# Redesigning a minibinder against a DUF1871 protein

The target was a DUF1871 domain-containing protein from Bacillaceae.

Target sequence: METKKACNVVKKHIDEWDAMNLLAGGAPLDEYDIETKQIVEALPEIKHFSELAEKIKEIFDNMFDEEHNNDDCLHVAHCIWMELRREEDSVFFSE

Starting minibinder: MNELEELEKKIIRRAIARVVRRRFSKEEAELLYSNKIDIGELYEEYRDEFEEIIEESERKLLA

Backbone model:
């Protein structure tokens, strides 16, 4: 069971990244919510932000059939990870 | 009906973005988005690629 705050944090950073320029091109605000949900579903299995970056890249490379930049994925993952650690609600209670 | 229509729009949006990112420079993409390039002409030129992408996208978005 995942918190609404985790979904909001992931969504904020994924949408800001706008990897495919879809939002800049006028796509609806829920454009990346499918990918966001896949990322949130993976969070319980992730132990550090480097694994989160790998998962983000895996999801986006698969969904769009193109290789996304490793440094971009690391940056996005780091932002998500740091903000999640600052939240009182955490999906990583098994830590 | 509205949910199917929104899914179809999403599939087409993503297909266009994928073809544009693979085949066009940033400047050419800007011309396309300002309606300087006919979408129908784009589809005809890259028909096989569009059809493959659309089929793949439908499967991935429905999963």
């Amino acid at each position: 069971m995942e918190t609404k705050k985790a979904c909001n944090v992931v969504k904020k950073h994924i949408d800001e990244w706008d990897a495919m320029n879809l939002l800049a091109g006028g796509a609806p605000l829920d454009e990346y919510d499918i990918e966001t949900k896949q990322i949130v579903e993976a969070l319980p299995e992730i132990k550090h932000f480097s694994e989160l970056a790998e998962k983000i890249k895996e999801i986006f490379d698969n969904m769009f059939d193109e290789e996304h930049n490793n440094d971009d994925c690391l940056h996005v993952a780091h932002c998500i990870w740091m903000e999640l650690r600052r939240e009182e609600d955490s999906v990583f209670f098994s830590e | 009906m509205n949910e199917l229509e929104e899914l179809e729009k999403k599939i087409i949006r993503r297909a266009i973005a994928r073809v544009v990112r693979r085949r066009f420079s940033k400047e050419e993409a800007e011309l396309l988005y300002s309606n300087k390039i006919d979408i129908g002409e784009l589809y005809e030129e890259y028909r096989d690629e569009f059809e493959e992408i659309i089929e793949e996208s439908e499967r991935k978005l429905l999963a």

All structures were computer-generated, and every effect on binding was predicted from them rather than measured.

## Round 1: Tyr33Leu + Ser34Arg

With Tyr33Leu + Ser34Arg, the predicted interaction gained strength over the starting design. Neither original residue, both in binder helix 2, had touched the target consistently. Now Leu33 rested against target Asn21, and Arg34 against target Ala24.

Binder Arg21 and Glu30 also engaged Asn21, although binder Arg18 lost its salt bridge to target Asp65. Bringing helix 2 into the interface probably helped, and the variant became the current lead.

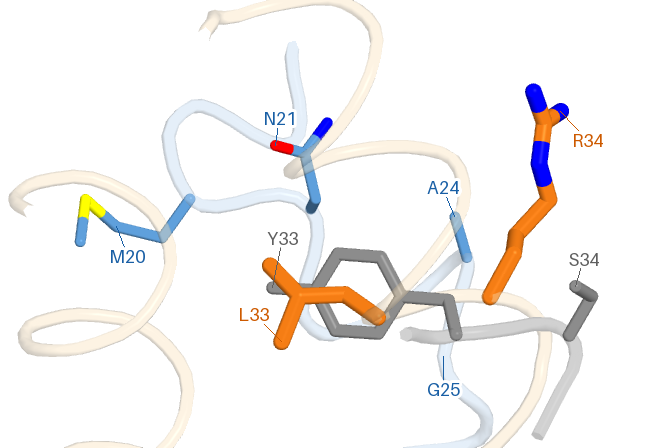
Tyr33Leu + Ser34Arg near target Asn21 and Ala24, with the old binder overlaid on the new pose, old side chains gray, new ones orange and target residues blue. Dashes in these pictures mark polar contacts in a single prediction; the text counts only contacts that most of the models share.

## Round 2: Lys10Gly + Arg22Glu + Leu33Ile

Lys10Gly + Arg22Glu + Leu33Ile showed a large loss in predicted affinity and could not be placed reliably on the target. In helix 1 of the current lead, Lys10 had formed a salt bridge with target Glu31, and Arg22 with target Asp65. Removing one positive charge and reversing the other plausibly suited these acidic partners poorly, though glycine's helix-weakening tendency or the reshaped side chain at position 33 may also have mattered.

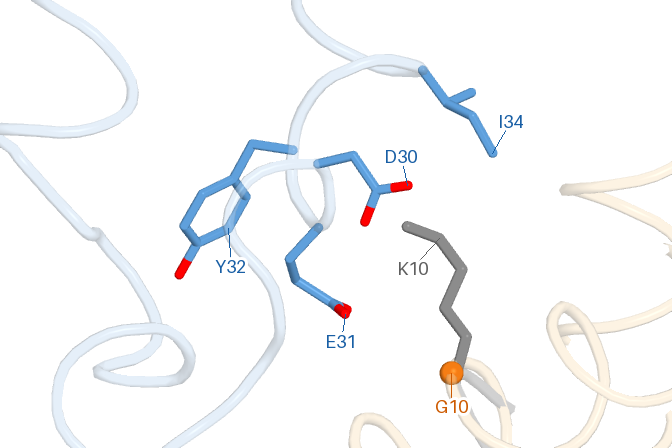
Lys10Gly beside target Asp30, Glu31, Tyr32 and Ile34.

## Round 3: Lys10Met + Arg14His + Ala17Phe

Lys10Met + Arg14His + Ala17Phe seemed to hurt predicted binding badly and gave no dependable bound structure. In binder helix 1, Lys10 had paired with target Glu31, Arg14 with Glu31 and Glu35, and the small Ala17 had fitted against target Leu22. Lost charge and crowding by phenylalanine were both possible causes.

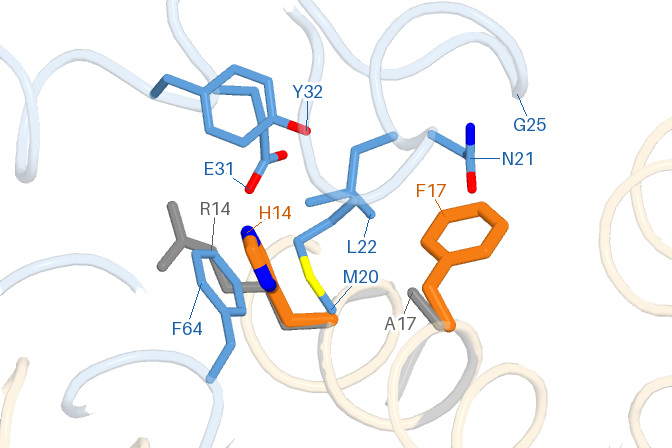
Arg14His and Ala17Phe near target Leu22, Glu31 and Phe64, with the variant overlaid on the earlier pose.

## Round 4: Arg13Ala + Arg18Lys

Applied to the current lead, Arg13Ala + Arg18Lys strongly disfavored modelled binding, leaving the binder's position uncertain. In helix 1, Arg13 had lain against target Ala27 and Pro28 while pairing with Glu31, and Arg18 had leaned on target Phe64 and hydrogen-bonded to its backbone. Alanine lacks arginine's reach and charge, while lysine keeps the charge but lacks the flat guanidinium group, so either change could have been responsible.

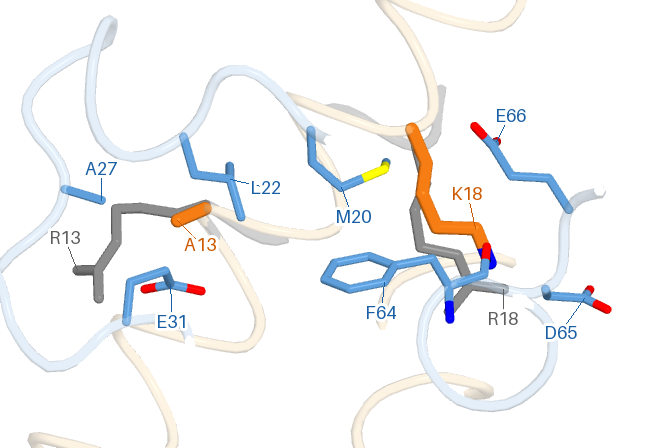
Arg13Ala and Arg18Lys with target Ala27, Glu31, Phe64 and Asp65.

## Round 5: Lys10Tyr + Arg14Tyr + Lys60Gln

With Lys10Tyr + Arg14Tyr + Lys60Gln, the computed interaction lost much of its strength, and no trustworthy complex emerged. The uncharged tyrosines presumably could not replace helix 1's salt bridges to target Glu31 and Glu35. In binder helix 4, Lys60 had hydrogen-bonded to the backbone of target Asn62, so replacing it may have added to the loss.

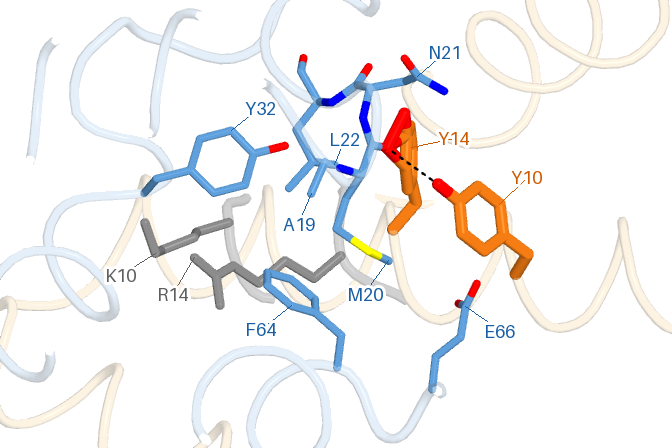
Lys10Tyr and Arg14Tyr with target Leu22, Tyr32 and Phe64.

## Round 6: Lys10Arg + Glu56Leu

Lys10Arg + Glu56Leu brought a loss in predicted affinity and was dropped. Binder Arg10 paired with target Asp30 as well as Glu31. In helix 4, Glu56 had only grazed target Asn62, whereas Leu56 lay against target Asp65. Contacts were gained elsewhere too, so they did not readily explain the result, although covering a carboxylate with a hydrophobic side chain may have been costly.

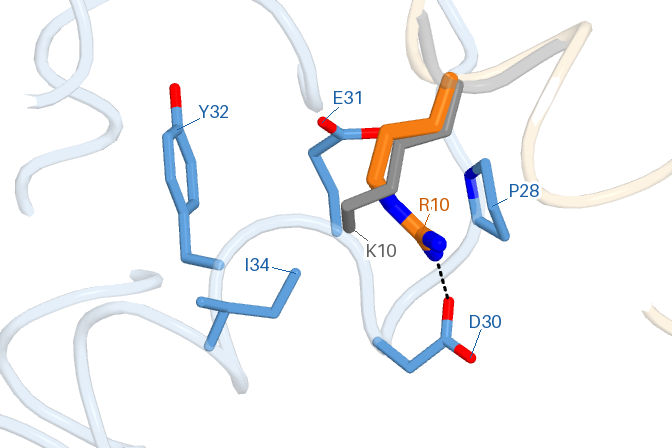
Lys10Arg among target Pro28, Asp30, Glu31 and Ile34.

## Round 7: Ile53Thr

Ile53Thr seemed to help predicted binding greatly and was carried forward. Neither side chain at this helix 4 position made lasting contact with the target. Elsewhere, binder Arg18 took over from Arg22 in pairing with target Asp65, and binder Lys60 gained a hydrogen bond to target Asn62. The smaller, more polar threonine may have altered how the helices settled, but the contacts did not explain the size of the gain.

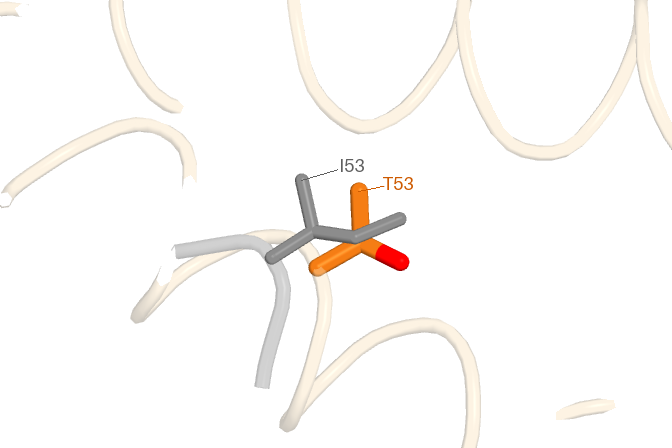
Ile53Thr, with no target residue near enough to show.

## Round 8: Met1Gln + Glu6Arg + Ile37Val + Ala63Gln

Added to the current lead, Met1Gln + Glu6Arg + Ile37Val + Ala63Gln favored modelled binding, and all four changes were kept. The binder's terminal Gln63 brushed target Asn62, while loop positions 1 and 37 and helix 1 position 6 still had no regular partner. Binder Lys10 lost its salt bridge to target Glu31, and Lys60 its new hydrogen bond. The contacts left the gain unexplained, though Glu6Arg may have improved long-range attraction to the acidic site.

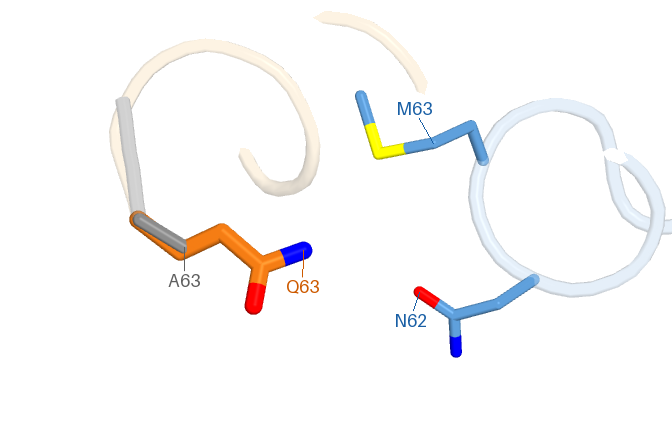
Ala63Gln beside target Asn62 and Met63.

## Round 9: Lys36Gly + Leu61Ile

With Lys36Gly + Leu61Ile, the predicted interaction kept about the same strength, and the pair was not adopted. Glycine removed the light contact between binder loop residue Lys36 and target Gly25 and Gly26. In helix 4, Ile61 settled against target Ile34, where leucine had only skimmed Ile34 and Met63. The effects may have been negligible or may have cancelled.

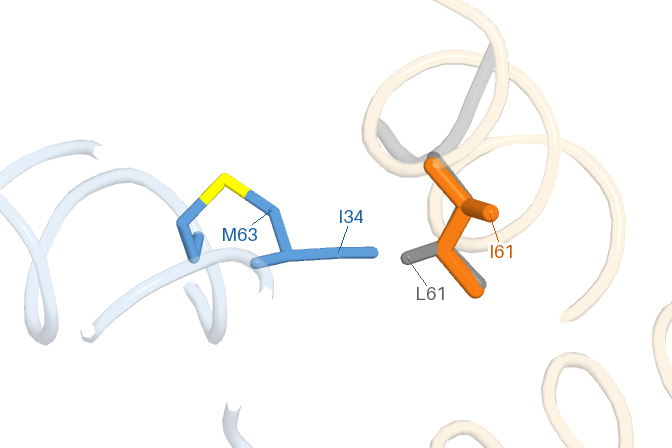
Leu61Ile with target Ile34 and Met63.

## Round 10: Leu31Phe + Ser57Thr + Leu61Ile

Leu31Phe + Ser57Thr + Leu61Ile produced a gain in computed affinity and became the current lead. Binder Ile61 again made hydrophobic contact with target Ile34, and Lys60 recovered its hydrogen bond to target Asn62, although Lys10 no longer lay against target Glu31. Position 31 in helix 2 and position 57 in helix 4 had no consistent target contact before or after. No single change could be credited.

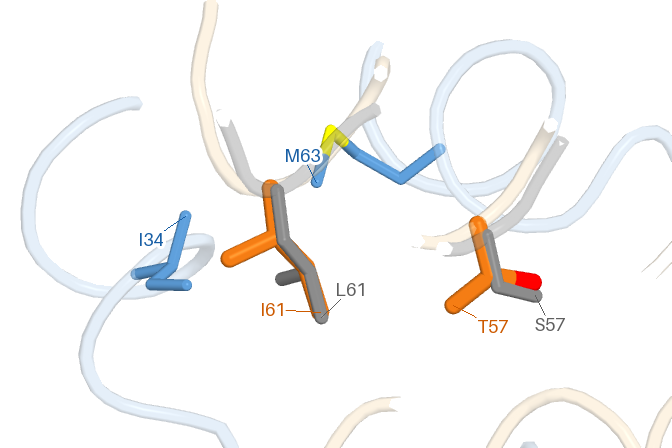
Leu61Ile and Ser57Thr with target Ile34 and Met63.

## Round 11: Leu33Pro

Leu33Pro appeared to hurt predicted binding severely. Leucine's contact with target Asn21 vanished, binder Arg21 and Glu30 also let go of Asn21, and binder Ala17 parted from target Leu22. Proline lacks the backbone hydrogen used in helical hydrogen bonds, so it may have distorted helix 2 and disturbed the neighboring interface.

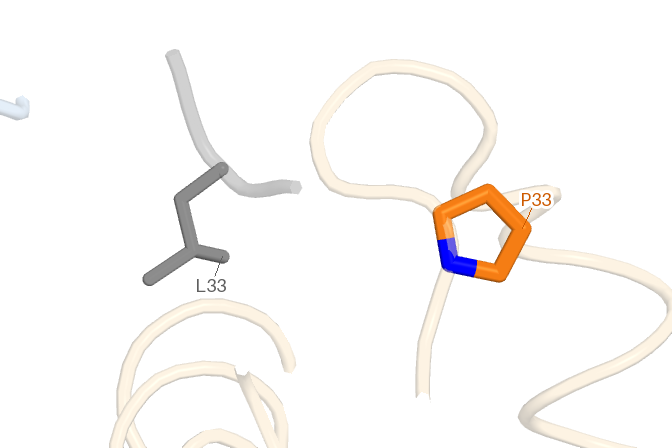
Leu33Pro, with the old binder overlaid on the new pose and no target residue close enough to draw.

## Round 12: Arg21Ala

In the current lead, Arg21Ala was predicted to be roughly binding-neutral, and it was not kept. This helix 1 arginine had hydrogen-bonded to target Asn21 and the Ala19 backbone, rested on Met20 and paired with Glu66. Alanine only grazed Met20 and Glu66.

New contacts may have compensated: binder Arg14 met target Leu22, Ala17 met target Met20, and Lys26 hydrogen-bonded to the backbone of target Trp17. A well-connected residue was thus not necessarily an essential one.

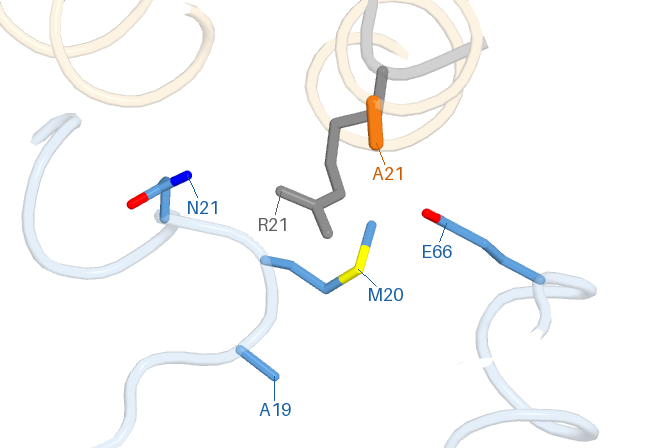
Arg21Ala with target Ala19, Met20, Asn21 and Glu66.

## Round 13: Arg14Ile + Arg21His

With Arg14Ile + Arg21His, the modelled interaction weakened sharply, and the binder found no reliable placement. Isoleucine could not reproduce Arg14's salt bridges to target Glu31 and Glu35. Since binder position 21 had tolerated alanine, Arg14Ile was the likelier cause, though histidine could have brought problems of its own.

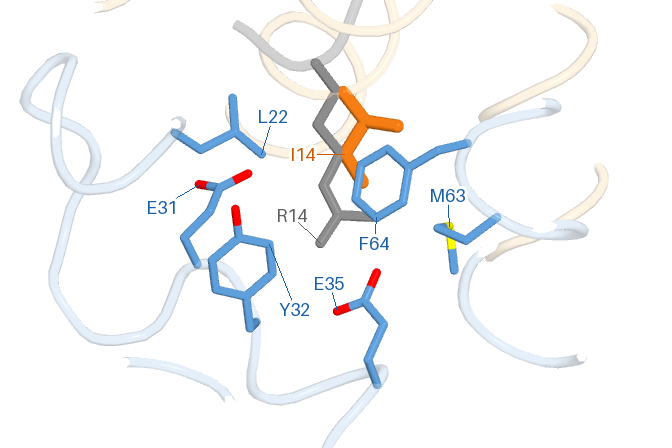
Arg14Ile among target Glu31, Glu35 and Phe64.

## Round 14: Arg13Ser + Arg14His

Arg13Ser + Arg14His gave a large loss in predicted affinity. Binder Ser13 gave up arginine's hold on target Ala27, Pro28 and Glu31 for faint contact with Leu22 and Glu31. His14 hydrogen-bonded to target Glu31 and Glu35, but the salt bridges were gone, and binder Arg18 lost its bond to the backbone of target Phe64. Hydrogen bonds from a mostly neutral histidine, even with binder Lys10 newly paired to target Asp30, apparently could not make up for the arginines.

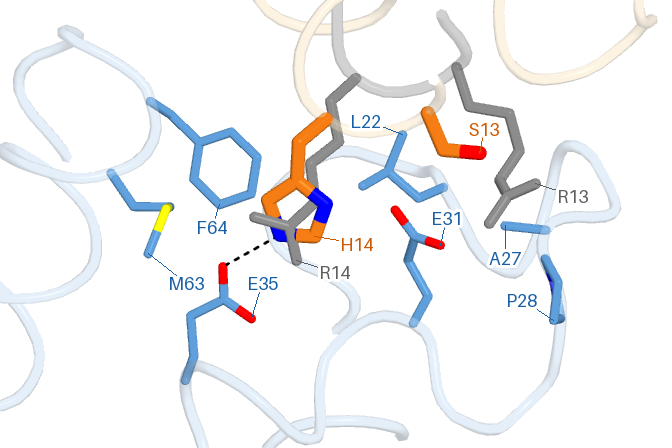
Arg13Ser and Arg14His with target Ala27, Pro28, Glu31 and Glu35.

## Round 15: Arg21Asn + Lys36Leu

Arg21Asn + Lys36Leu seemed to do considerable harm to computed binding. The binder's new asparagine only brushed target Met20, Asn21 and Glu66, Leu36 kept a marginal contact with target Gly25, and binder Arg13 lost its salt bridge to target Glu31. Given the tolerance for Arg21Ala, losing arginine was an insufficient explanation. A poorly satisfied asparagine or an exposed loop leucine might have contributed.

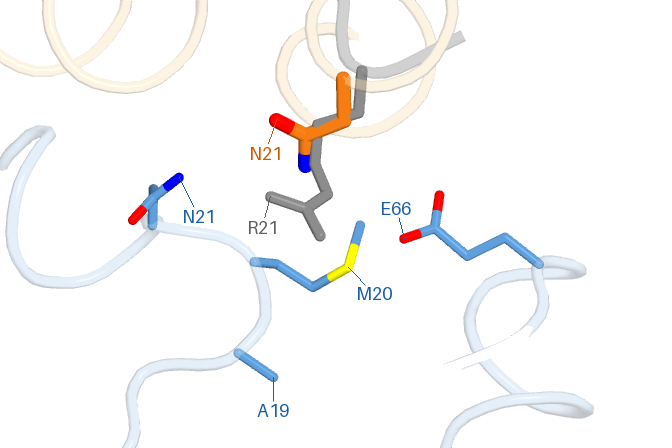
Arg21Asn with target Ala19, Met20, Asn21 and Glu66.

## Round 16: Lys10Arg

Applied alone, Lys10Arg was about neutral for predicted binding and was left out. Binder Lys10 had touched target Ile34 and hydrogen-bonded to the Glu31 backbone. Arginine kept the Ile34 contact, moved the backbone bond to Asp30 and added salt bridges to Asp30 and Glu31, with no clear benefit. This pointed toward Glu56Leu as the liability in round 6, although the lead had changed since then.

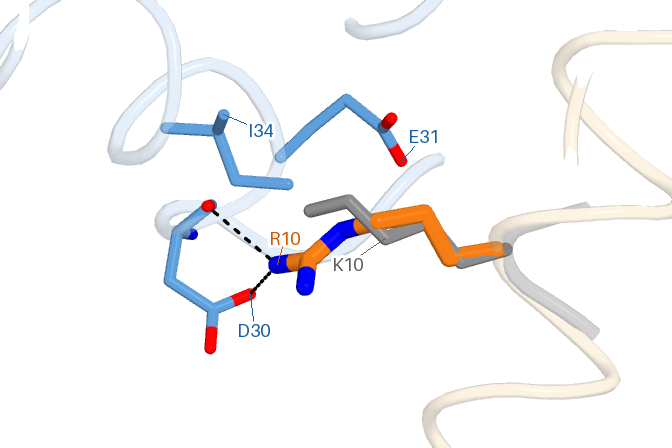
Lys10Arg beside target Asp30, Glu31 and Ile34.

## Round 17: Glu49Asp

With Glu49Asp, the predicted interaction roughly matched the strength of the current lead, which stayed in place. The change shortened a helix 4 side chain but preserved its charge, and neither version engaged the target consistently. Binder Glu30 lost contact with target Asn21 at no evident cost.

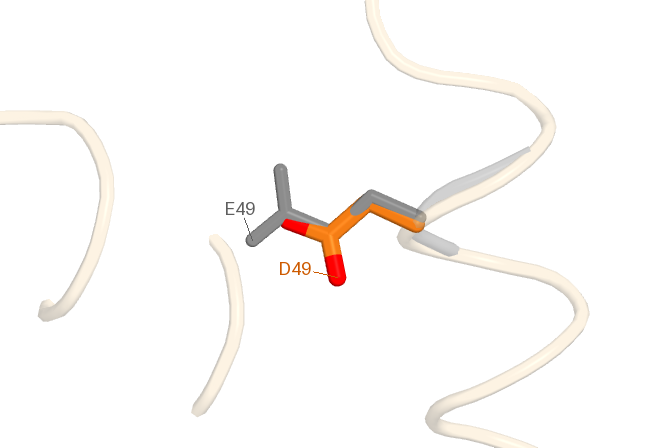
Glu49Asp, with no target residue close enough to appear.

## The final design and what this target wants

The best design came from round 10 and carried Met1Gln + Glu6Arg + Leu31Phe + Tyr33Leu + Ser34Arg + Ile37Val + Ile53Thr + Ser57Thr + Leu61Ile + Ala63Gln. It was predicted to bind far better than the start, through a confidently modelled interface.

Final sequence: QNELERLEKKIIRRAIARVVRRRFSKEEAEFLLRNKVDIGELYEEYRDEFEETIEETERKILQ

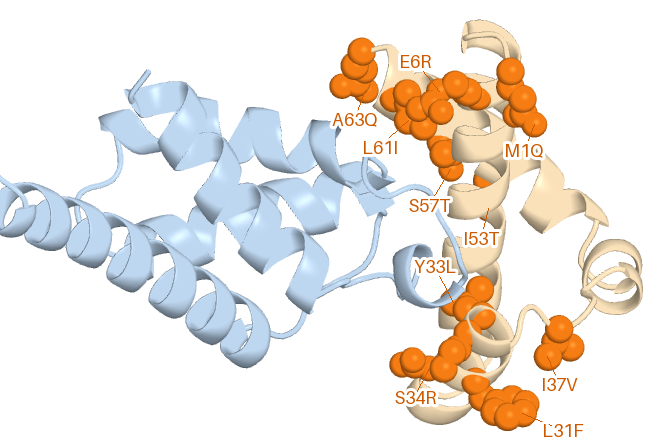
The final complex, with the target pale blue, the binder pale orange and side chains that differ from the start as orange spheres.

The predictions favored a positively charged binder helix 1 facing the target's acidic residues. Arg13 and Arg14 paired with target Glu31, Arg14 also with Glu35, and Arg18 with Asp65, while their long side chains covered target Ala27, Pro28 and Phe64. Every variant that replaced one of these arginines fared far worse, though none was changed alone. Binder position 10 accepted lysine or arginine, the small Ala17 fitted target Leu22, and Arg6 paired with target Asp30 in the final model.

Around this center, the favored design placed Leu33 against target Asn21, a hydrogen-bonding Lys60 at target Asn62 and a hydrophobic Ile61 against target Ile34. Threonine at binder position 53 gave a large predicted benefit without steady target contact, whereas Arg21 could give way to alanine.

The predictions argued against stripping positive charge from binder positions 10, 13 and 14, and against proline at 33. More tentatively, they also disfavored leucine at 56 beside target Asp65, and asparagine at 21 combined with leucine at 36.